The target is small ribosomal subunit protein uS10: MSAPNQKIRIRLKAFDYKLIDQSALEIVDTAKRTGAVVKGPVPLPTRIQRFDVLRSPHVNKTSRDQFEIRTHQRLMDIVDPTDKTVDALMKLDLPAGVDVEIKLQ

The starting antibody Fv, with heavy (H:) and light (L:) chains each numbered sequentially and target residues left unprefixed: VH: QVQLVQSGAEVKKPGSSVKVSCKASGYSFTDGDYHWVRQAPGQGLEWMGEIDTDLGLIDYNQRFKGRVTITADESTSTAYMELSSLRSEDTAVYYCAREIFIYLNSGYIWGQGTLVTVSS VL: DIVMTQTPLSLSVTPGQPASISCRSSQSLVEGNGYTFLHWYLQKPGQSPQLLIYEVSNRFSGVPDRFSGSGSGTDFTLKISRVEAEDVGVYYCMQSLTVQLTFGQGTKLEIK

Computed backbone of the complex, before any changes:
């Protein structure tokens, strides 16, 4: 028999915060339609990676271009999922720019 | 519940390196990011860096000028922080901390700390 | 980097009296759908920091209701309605808007 109080933990990562929030809502809606309870989504800290690039070999070394990449994160738990919940989530078609990690707890 | 257990205190000479371990238990090692924070005697908290064990991404505090190396070993559920070219001002308690999932929001739990003493 | 500034840095309080600690950030700690990444920690003597308040005003499990947090944007306050002897230690605000965590300088609370 399956264990009661099982939960699915979902972590989302994306460079586009609007895309990640839209995907989080879609996951929440999908899980709720199968009767599961959803906790979150909660925002995790944004990762910022910065890069310095010299503009030209003929330019003063103190003149630099800075680039940054932001990785946004969202976490959610789906509590007491059913087989229908798991099936619906596996069929969900999320945008290519969102990395999804799913773990059973 | 999640527990973070760190390696024991160390006494080091200037110019050497120290590697502090942080073993996680009670949750999956990859359920959150691991941070390293230090506290010099009588001083406040200073963030050193972190590792995202899912993406393999690492961020460092630039104040350390490349002296910090953060790694992780999923097979042993252990995160590591190595500080090289030690100076006397690196004497501090070194903490690991990780995110925990609190009902609707995240927070952090901390290891017990590792005292590193750097003296000639 | 996001600079966190606490005032006061030291506080002596008679038991049973209120205490208030301010924290200001150099930029807004709000992201997304109104999430605010400000947390309060207490470090008791000889211990690691322990979470008191997360996301401005939410008490962590086991934290007495005499602790409360408030604020928005860049200005935040931790209040203790009636200080007790067990409340002694250093209080820190912390921002987690980015993975590069930063902390206030700490406020040492002592009993008169």
């Amino acid at each position: 028999m399956s264990a009661p109080n099982q939960k699915i933990r979902i972590r989302l990562k994306a460079f586009d915060y609007k895309l990640i929030d839209q995907s989080a809502l879609e996951i929440v809606d999908t899980a709720k339609r199968t009767g599961a309870v959803v906790k979150g989504p909660v925002p995790l800290p944004t990762r910022i990676q910065r890069f310095d690039v010299l503009r030209s070999p003929h330019v003063n070394k103190t003149s630099r271009d800075q680039f940054e990449i932001r990785t946004h994160q969202r976490l959610m738990d789906i509590v007491d999922p059913t087989d229908k919940t798991v099936d619906a989530l596996m069929k969900l078609d999320l945008p290519a720019g969102v990395d999804v990690e799913i773990k059973l707890q | 519940q999640v527990q973070l257990v760190q390696s024991g205190a160390e006494v080091k000479k200037p110019g050497s390196s120290v590697k502090v371990s942080c073993k996680a238990s009670g949750y999956s090692f990859t359920d959150g990011d691991y941070h390293w924070v230090r506290q010099a005697p009588g001083q406040g908290l200073e963030w050193m860096g972190e590792i995202d064990t899912d993406l393999g991404l690492i961020d460092y505090n630039q104040r350390f000028k490349g002296r910090v190396t953060i790694t992780a070993d999923e097979s042993t559920s252990t995160a590591y922080m190595e500080l090289s070219s030690l100076r006397s001002e690196d004497t501090a308690v070194y903490y690991c901390a990780r995110e925990i999932f609190i009902y609707l929001n995240s927070g952090y739990i901390w290891g017990q700390g590792t005292l590193v003493t750097v003296s000639s | 980097d996001i600079v966190m500034t606490q005032t006061p840095l030291s506080l002596s309080v008679t038991p049973g009296q209120p205490a208030s600690i301010s924290c200001r950030s150099s930029q807004s700690l709000v992201e997304g759908n109104g999430y605010t990444f400000l947390h309060w920690y207490l470090q008791k003597p000889g211990q690691s920091p322990q979470l008191l308040i997360y996301e401005v005003s939410n008490r962590f499990s086991g934290v007495p209701d005499r602790f409360s947090g408030s604020g928005s944007g860049t200005d935040f306050t931790l209040k203790i309605s009636r200080v007790e002897a067990e409340d002694v230690g250093v209080y820190y605000c912390m921002q987690s808007l980015t993975v590069q965590l930063t902390f206030g300088q700490g406020t040492k609370l002592e009993i008169k």

All structures and effects on binding described here are computed predictions, not laboratory measurements.

## Variant 1: H:D33E + H:I51E + H:D52Y + H:D59Y

In the starting design, our template, H:D33 and H:D59 form salt bridges with R47, H:D52 pairs with K13, and H:I51 grazes R47. In the prediction, these replacements seem to hurt binding, and the template stays.

The variant cannot be placed reliably on the target. Trading two carboxylates for bulky neutral rings probably suits this basic patch poorly, though no replacement is isolated.

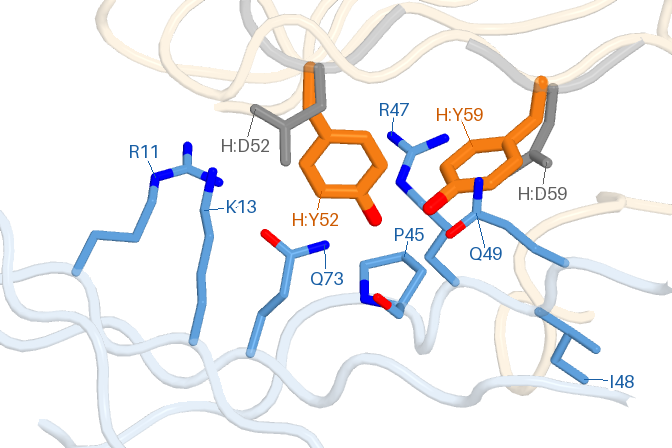
H:D52Y and H:D59Y near K13 and R47, overlaid on the template's pose, with old side chains gray, new ones orange and target residues blue. Only one of the repeated predictions is pictured each time, with dashes for its possible hydrogen bonds; only those that persist from model to model count as bonds in the text.

## Variant 2: H:F101L + H:N105R

H:F101 lies against R9, K39, V42, L75 and D77, while H:N105 only brushes V42. The pair yields a binder predicted to grip about as firmly as the template, which is retained.

The leucine keeps only R9 and L75, and the arginine finds no steady partner. H:D31 loses its bonds to R9 and Q105, and L:Y35 its hydrogen bond to P41. New packing may compensate: H:L104 and L:Y35 against V42, and L:E31 against P43.

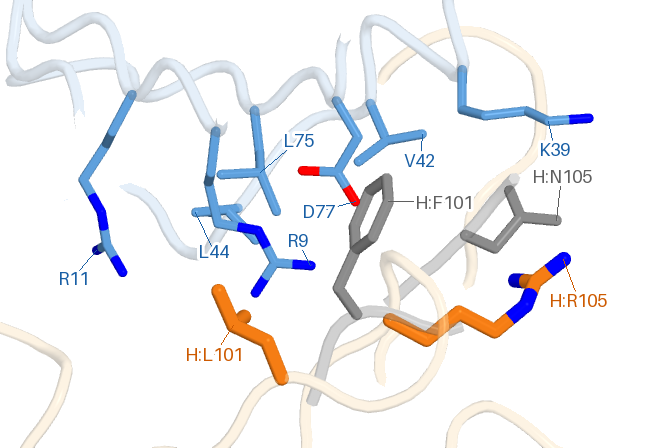
H:F101L and H:N105R with R9, V42 and L75.

## Variant 3: H:E50D + H:I51W + H:D52T + H:D59W

H:E50 and H:D59 both pair with R47, which H:I51 just reaches, and H:D52 pairs with K13. As modelled, this variant may well bind less tightly than the template, and it is dropped.

No dependable pose emerges. Two acids are removed and a third shortened, so poorer charge pairing is again a plausible cause.

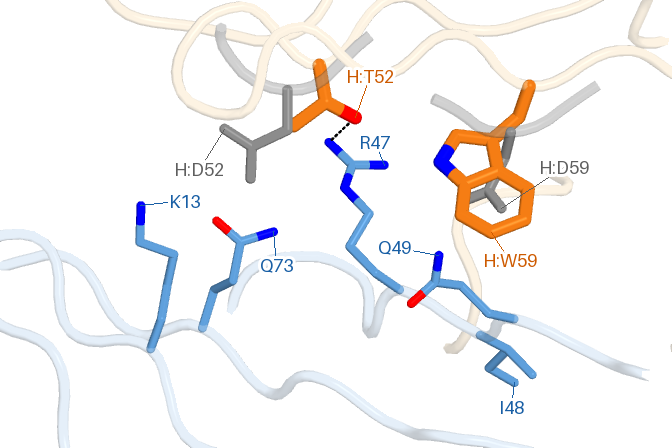
H:D59W and H:D52T with K13, R47 and I48.

## Variant 4: L:E31D + L:V99Y

L:E31 hydrogen-bonds to T46 and H72. L:V99 sits against P45 and R47, its backbone bonded to that of T46. These replacements seem to hurt predicted binding badly and are discarded.

The model settles on no clear arrangement. Aspartate may be too short for the glutamate's hydrogen bonds, or tyrosine too large to let the two backbones meet.

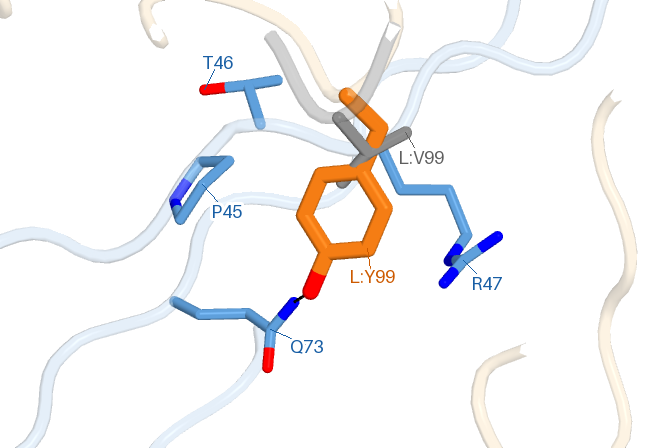
L:V99Y beside P45, T46 and R47.

## Variant 5: H:Y108W + L:E31T + L:T98Y + L:V99Y

H:Y108 skims P45 and L:T98 rests on I48, while L:E31 and L:V99 hold the stretch around T46. The set yields a binder expected to grip far less firmly, so the template stands.

Its contacts cannot be read with confidence. Like the previous variant, it shortens L:E31 and puts tyrosine at L:V99, which implicates those positions without separating them.

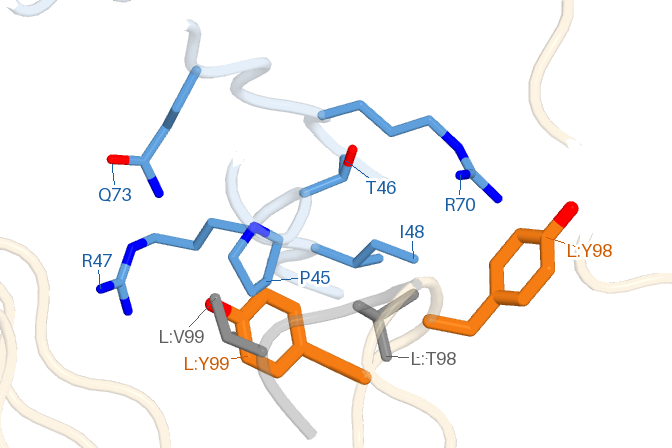
L:V99Y and L:T98Y along P45 to I48, overlaid on the template's pose.

## Variant 6: H:S28D + H:D33G + H:L55F + H:L57V

H:S28 grazes K103, H:D33 pairs with R47, and H:L55 and H:L57 lean on K13 and R47 respectively. By prediction, the variant may well bind as tightly as the template, which it does not displace.

H:D28 gains a salt bridge to K39, and H:F55 lies against R11, E101 and K103. Meanwhile the glycine has no steady contact, the valine hardly reaches R47, H:D52 loses K13, and H:D31 loses its hydrogen bonds to R11 and Q105. Gains and losses may cancel, but the H:D33 bridge looks dispensable.

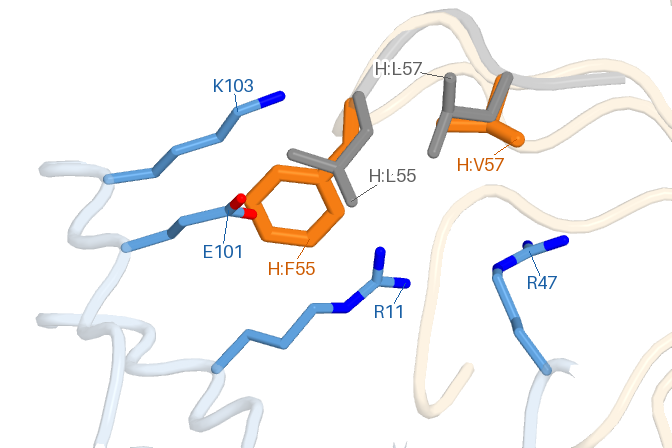
H:L55F and H:L57V with R11, R47, E101 and K103, the template overlaid on the new pose.

## Variant 7: H:D54H + H:N105Y + L:G32R + L:V99W

H:D54 pairs with K13, close to the like-charged E101. H:N105 and L:G32 brush V42 and D21 respectively, and L:V99 fits against P45 to R47. In the model, the combination seems to hurt binding and is set aside.

There is no trustworthy pose. Any relief of repulsion from E101 may be outweighed by the lost salt bridge or by another large ring at L:V99.

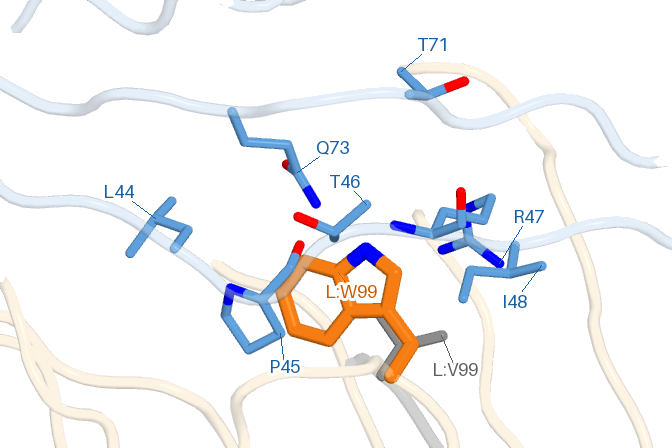
L:V99W near P45, T46 and R47, overlaid on the template's pose.

## Variant 8: H:Y27Q + H:I51W

Both residues are marginal, H:Y27 just touching Q105 and H:I51 just touching R47. Replacing them yields a binder computed to grip about as firmly, and the template is unchanged.

Neither new side chain holds a contact. H:D52 gains packing on R47 and H:D54 on K13, while H:T30 loses K103 and H:F101 loses K39 and V42. Since H:I51W is tolerated here, the changes to the acids become the likelier explanation for variant 3.

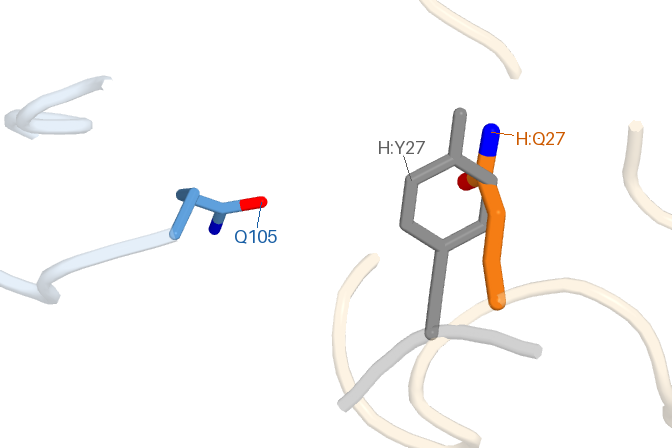
H:Y27Q beside Q105.

## Variant 9: H:Y103R + L:V99P

H:Y103 lies against K39, and L:V99 shares a main-chain hydrogen bond with T46. The prediction is that this variant may well bind less tightly than the template, so it is not kept.

Its placement is uncertain, but chemistry offers two explanations. Proline lacks an amide hydrogen and constrains the backbone, which could spoil the pairing with T46, and arginine brings positive charge toward K39.

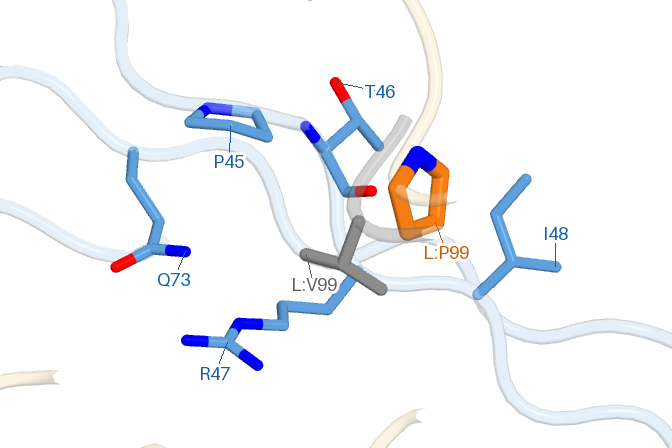
L:V99P with P45, T46 and R47.

## Variant 10: H:D59W + H:N105F + L:L97I + L:T98K

H:D59 pairs with R47, H:N105 skims V42, L:L97 bonds backbone to backbone with T46, and L:T98 contacts I48. Together the replacements seem to hurt modelled binding severely, and the template remains.

No convincing complex is predicted. Loss of H:D59 is a recurring suspect, and a lysine facing this basic surface could add to the cost.

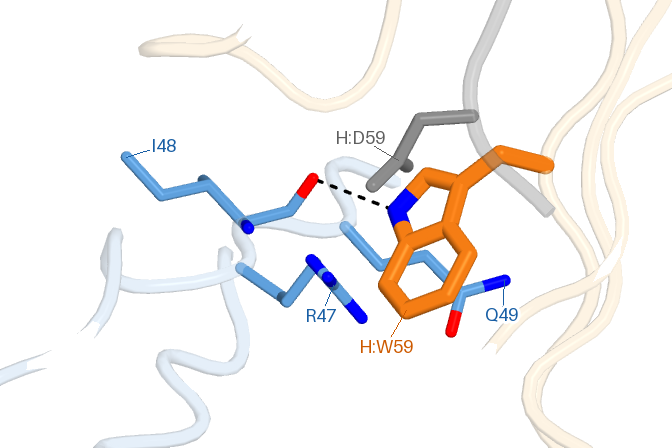
H:D59W beside R47, I48 and Q49.

## Variant 11: H:D31R + H:E50R + H:L57P + H:L104H

H:D31 pairs with R9 and hydrogen-bonds to R11 and Q105. H:E50 and H:L57 both engage R47, while H:L104 grazes G40 and V42. The changes yield a binder predicted to grip less firmly than the template, and none is carried forward.

The pose is unresolved. Two acids that faced arginines are now arginines themselves, so repulsion is a reasonable guess, although proline might also distort CDR-H2.

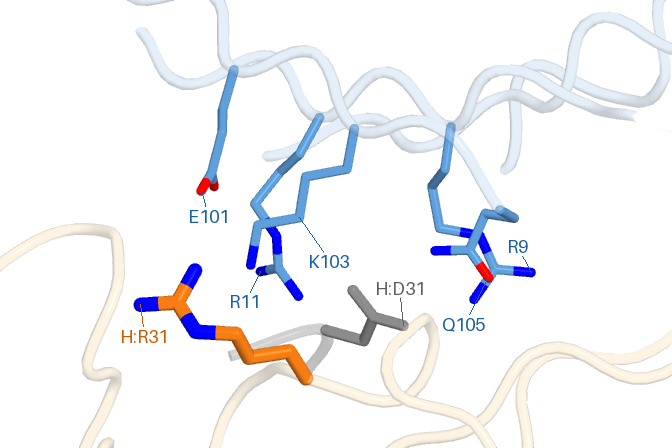
H:D31R near R9, R11 and Q105, overlaid on the template's pose.

## Variant 12: H:E50V + L:N33H

H:E50 is one of three acids around R47, and L:N33 lightly touches D21. As computed, the variant may well bind as tightly as the template, which stays in place.

The valine scarcely reaches R47, while the histidine settles against D21. Either H:D33 and H:D59 suffice for R47, or the new packing offsets the missing bridge.

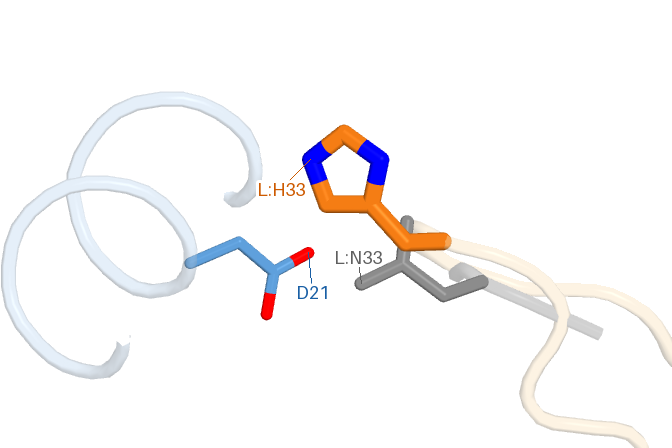
L:N33H beside D21.

## Variant 13: H:D54L + H:D59R

These aspartates form salt bridges with K13 and R47 respectively. Replacing both seems to hurt predicted binding, and we keep the template.

No reliable contacts can be assigned, but removing one negative charge and reversing another probably weakens attraction to the basic patch. Every replacement of H:D59 has accompanied a decline, though always alongside other changes.

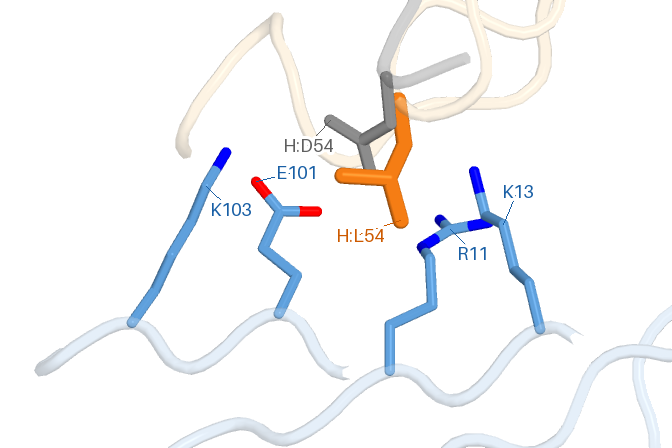
H:D54L near K13 and E101, overlaid on the template's pose.

## Variant 14: H:T30E + H:L104M + L:Y35F + L:T98S

H:T30 hydrogen-bonds to K103, and H:L104 brushes G40 and V42. L:Y35 bonds to the P41 backbone and rests on P43, and L:T98 touches I48. The set yields a binder expected to grip about as firmly as the template, and it is not adopted.

The glutamate only grazes K103, the methionine has no steady partner, and H:D31 loses Q105. Phenylalanine keeps P43 and adds R74, and serine still meets I48. That preserved packing may be why the tyrosine hydroxyl is little missed.

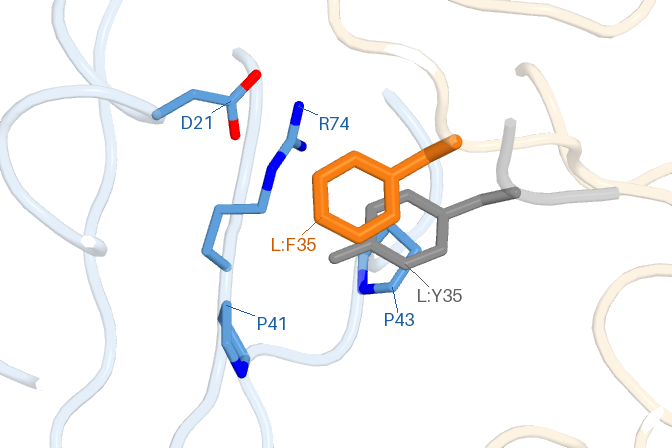
L:Y35F with P41, P43 and R74.

## Variant 15: H:L55D + L:T98Q

H:L55 lies against K13, and L:T98 against I48. On the prediction, this variant may well bind more tightly, and it becomes the new template with both replacements.

H:D55 now forms a salt bridge with K13, while L:Q98 keeps the I48 contact. H:D52 gains a bridge to R11, H:D31 packs against R9 but loses its backbone bond to R11, and L:Y35 loses its bond to P41. An extra acid facing the basic patch is the likelier source of the gain, though the glutamine may contribute.

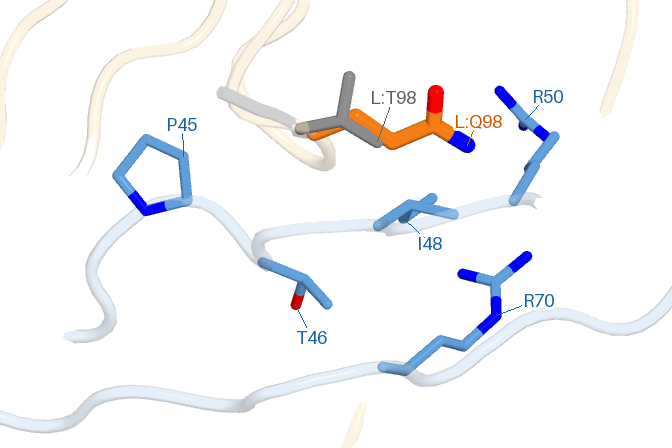
L:T98Q with T46, I48 and R70.

## Variant 16: H:L57E + H:E99R + H:Y103G + L:L97A

In the new template, H:L57 rests on R47 and H:E99 on L44, H:Y103 only skims K39, and L:L97 pairs with the T46 backbone. These replacements seem to help predicted binding greatly, and all four are kept.

The pose shifts. H:E57 packs against R47 and H:R99 against P45, H:G103 has no steady contact, and L:A97 preserves the backbone bond. H:D55 adds salt bridges to R11 and R47, and H:L104 settles on V42. H:D31 gives up its packing on R9 and its bond to Q105, and H:D33 loses a bridge to R11.

None of the new side chains makes a salt bridge with the target, so their own contacts hardly explain so large a gain. Perhaps trimming two bulky residues lets the Fv reseat with H:D55 among three basic partners, but no single replacement can be credited.

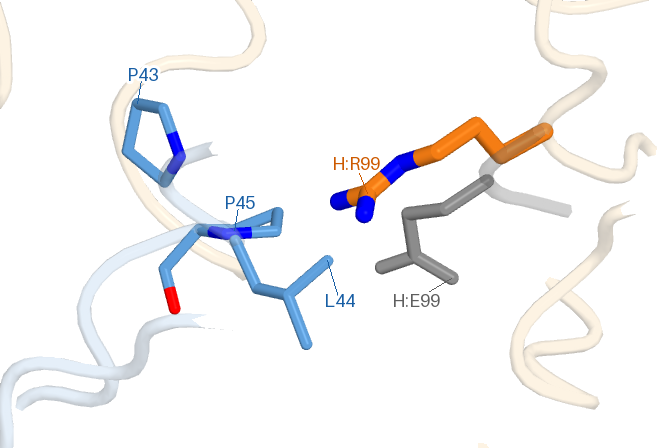
H:E99R with P43, L44 and P45.

## What the target wants

The best design is variant 16, carrying H:L55D + H:L57E + H:E99R + H:Y103G + L:L97A + L:T98Q. Its modelled interface is confident, and it is predicted to bind far better than the start.

Its sequence: VH: QVQLVQSGAEVKKPGSSVKVSCKASGYSFTDGDYHWVRQAPGQGLEWMGEIDTDDGEIDYNQRFKGRVTITADESTSTAYMELSSLRSEDTAVYYCARRIFIGLNSGYIWGQGTLVTVSS VL: DIVMTQTPLSLSVTPGQPASISCRSSQSLVEGNGYTFLHWYLQKPGQSPQLLIYEVSNRFSGVPDRFSGSGSGTDFTLKISRVEAEDVGVYYCMQSAQVQLTFGQGTKLEIK

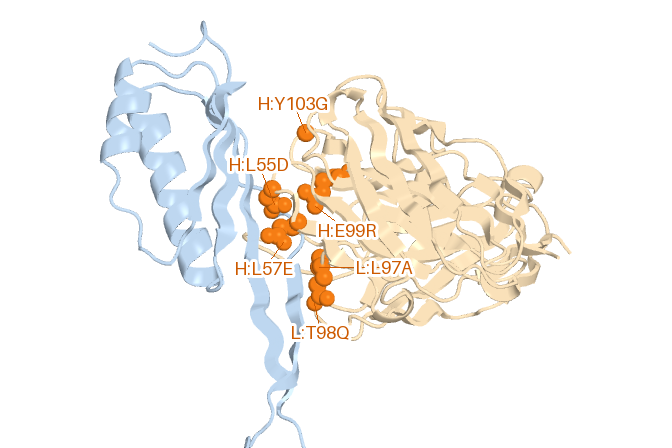
The final complex, target pale blue and binder pale orange, with side chains that differ from the start as orange spheres.

The predictions favor an acidic CDR-H2 facing R11, K13, R47 and K103. H:D55 bridges the first three, H:D52 and H:D54 hold R11, H:D54 also reaches K103, and H:E50 and H:D59 pair with R47. Of these, H:D59 has the strongest case for being left alone, whereas H:E50 can give way to valine in at least one setting.

They also favor a CDR-L3 that pairs with the T46 backbone through L:A97 and L:V99. A compact valine suits the spot against P45 and R47, while threonine, serine or glutamine at L:98 can each meet I48. Aromatic and aliphatic side chains cover the rest: L:Y35 and L:F37 on P43, H:F101 and H:L104 on V42, and H:F29 on R9, L75 and D77.

The predictions argue against stripping several acids from CDR-H2, reversing charges that face the target's arginines, putting an aromatic ring or proline at L:V99, and possibly shortening L:E31. Each of these cautions is inferred from combined replacements.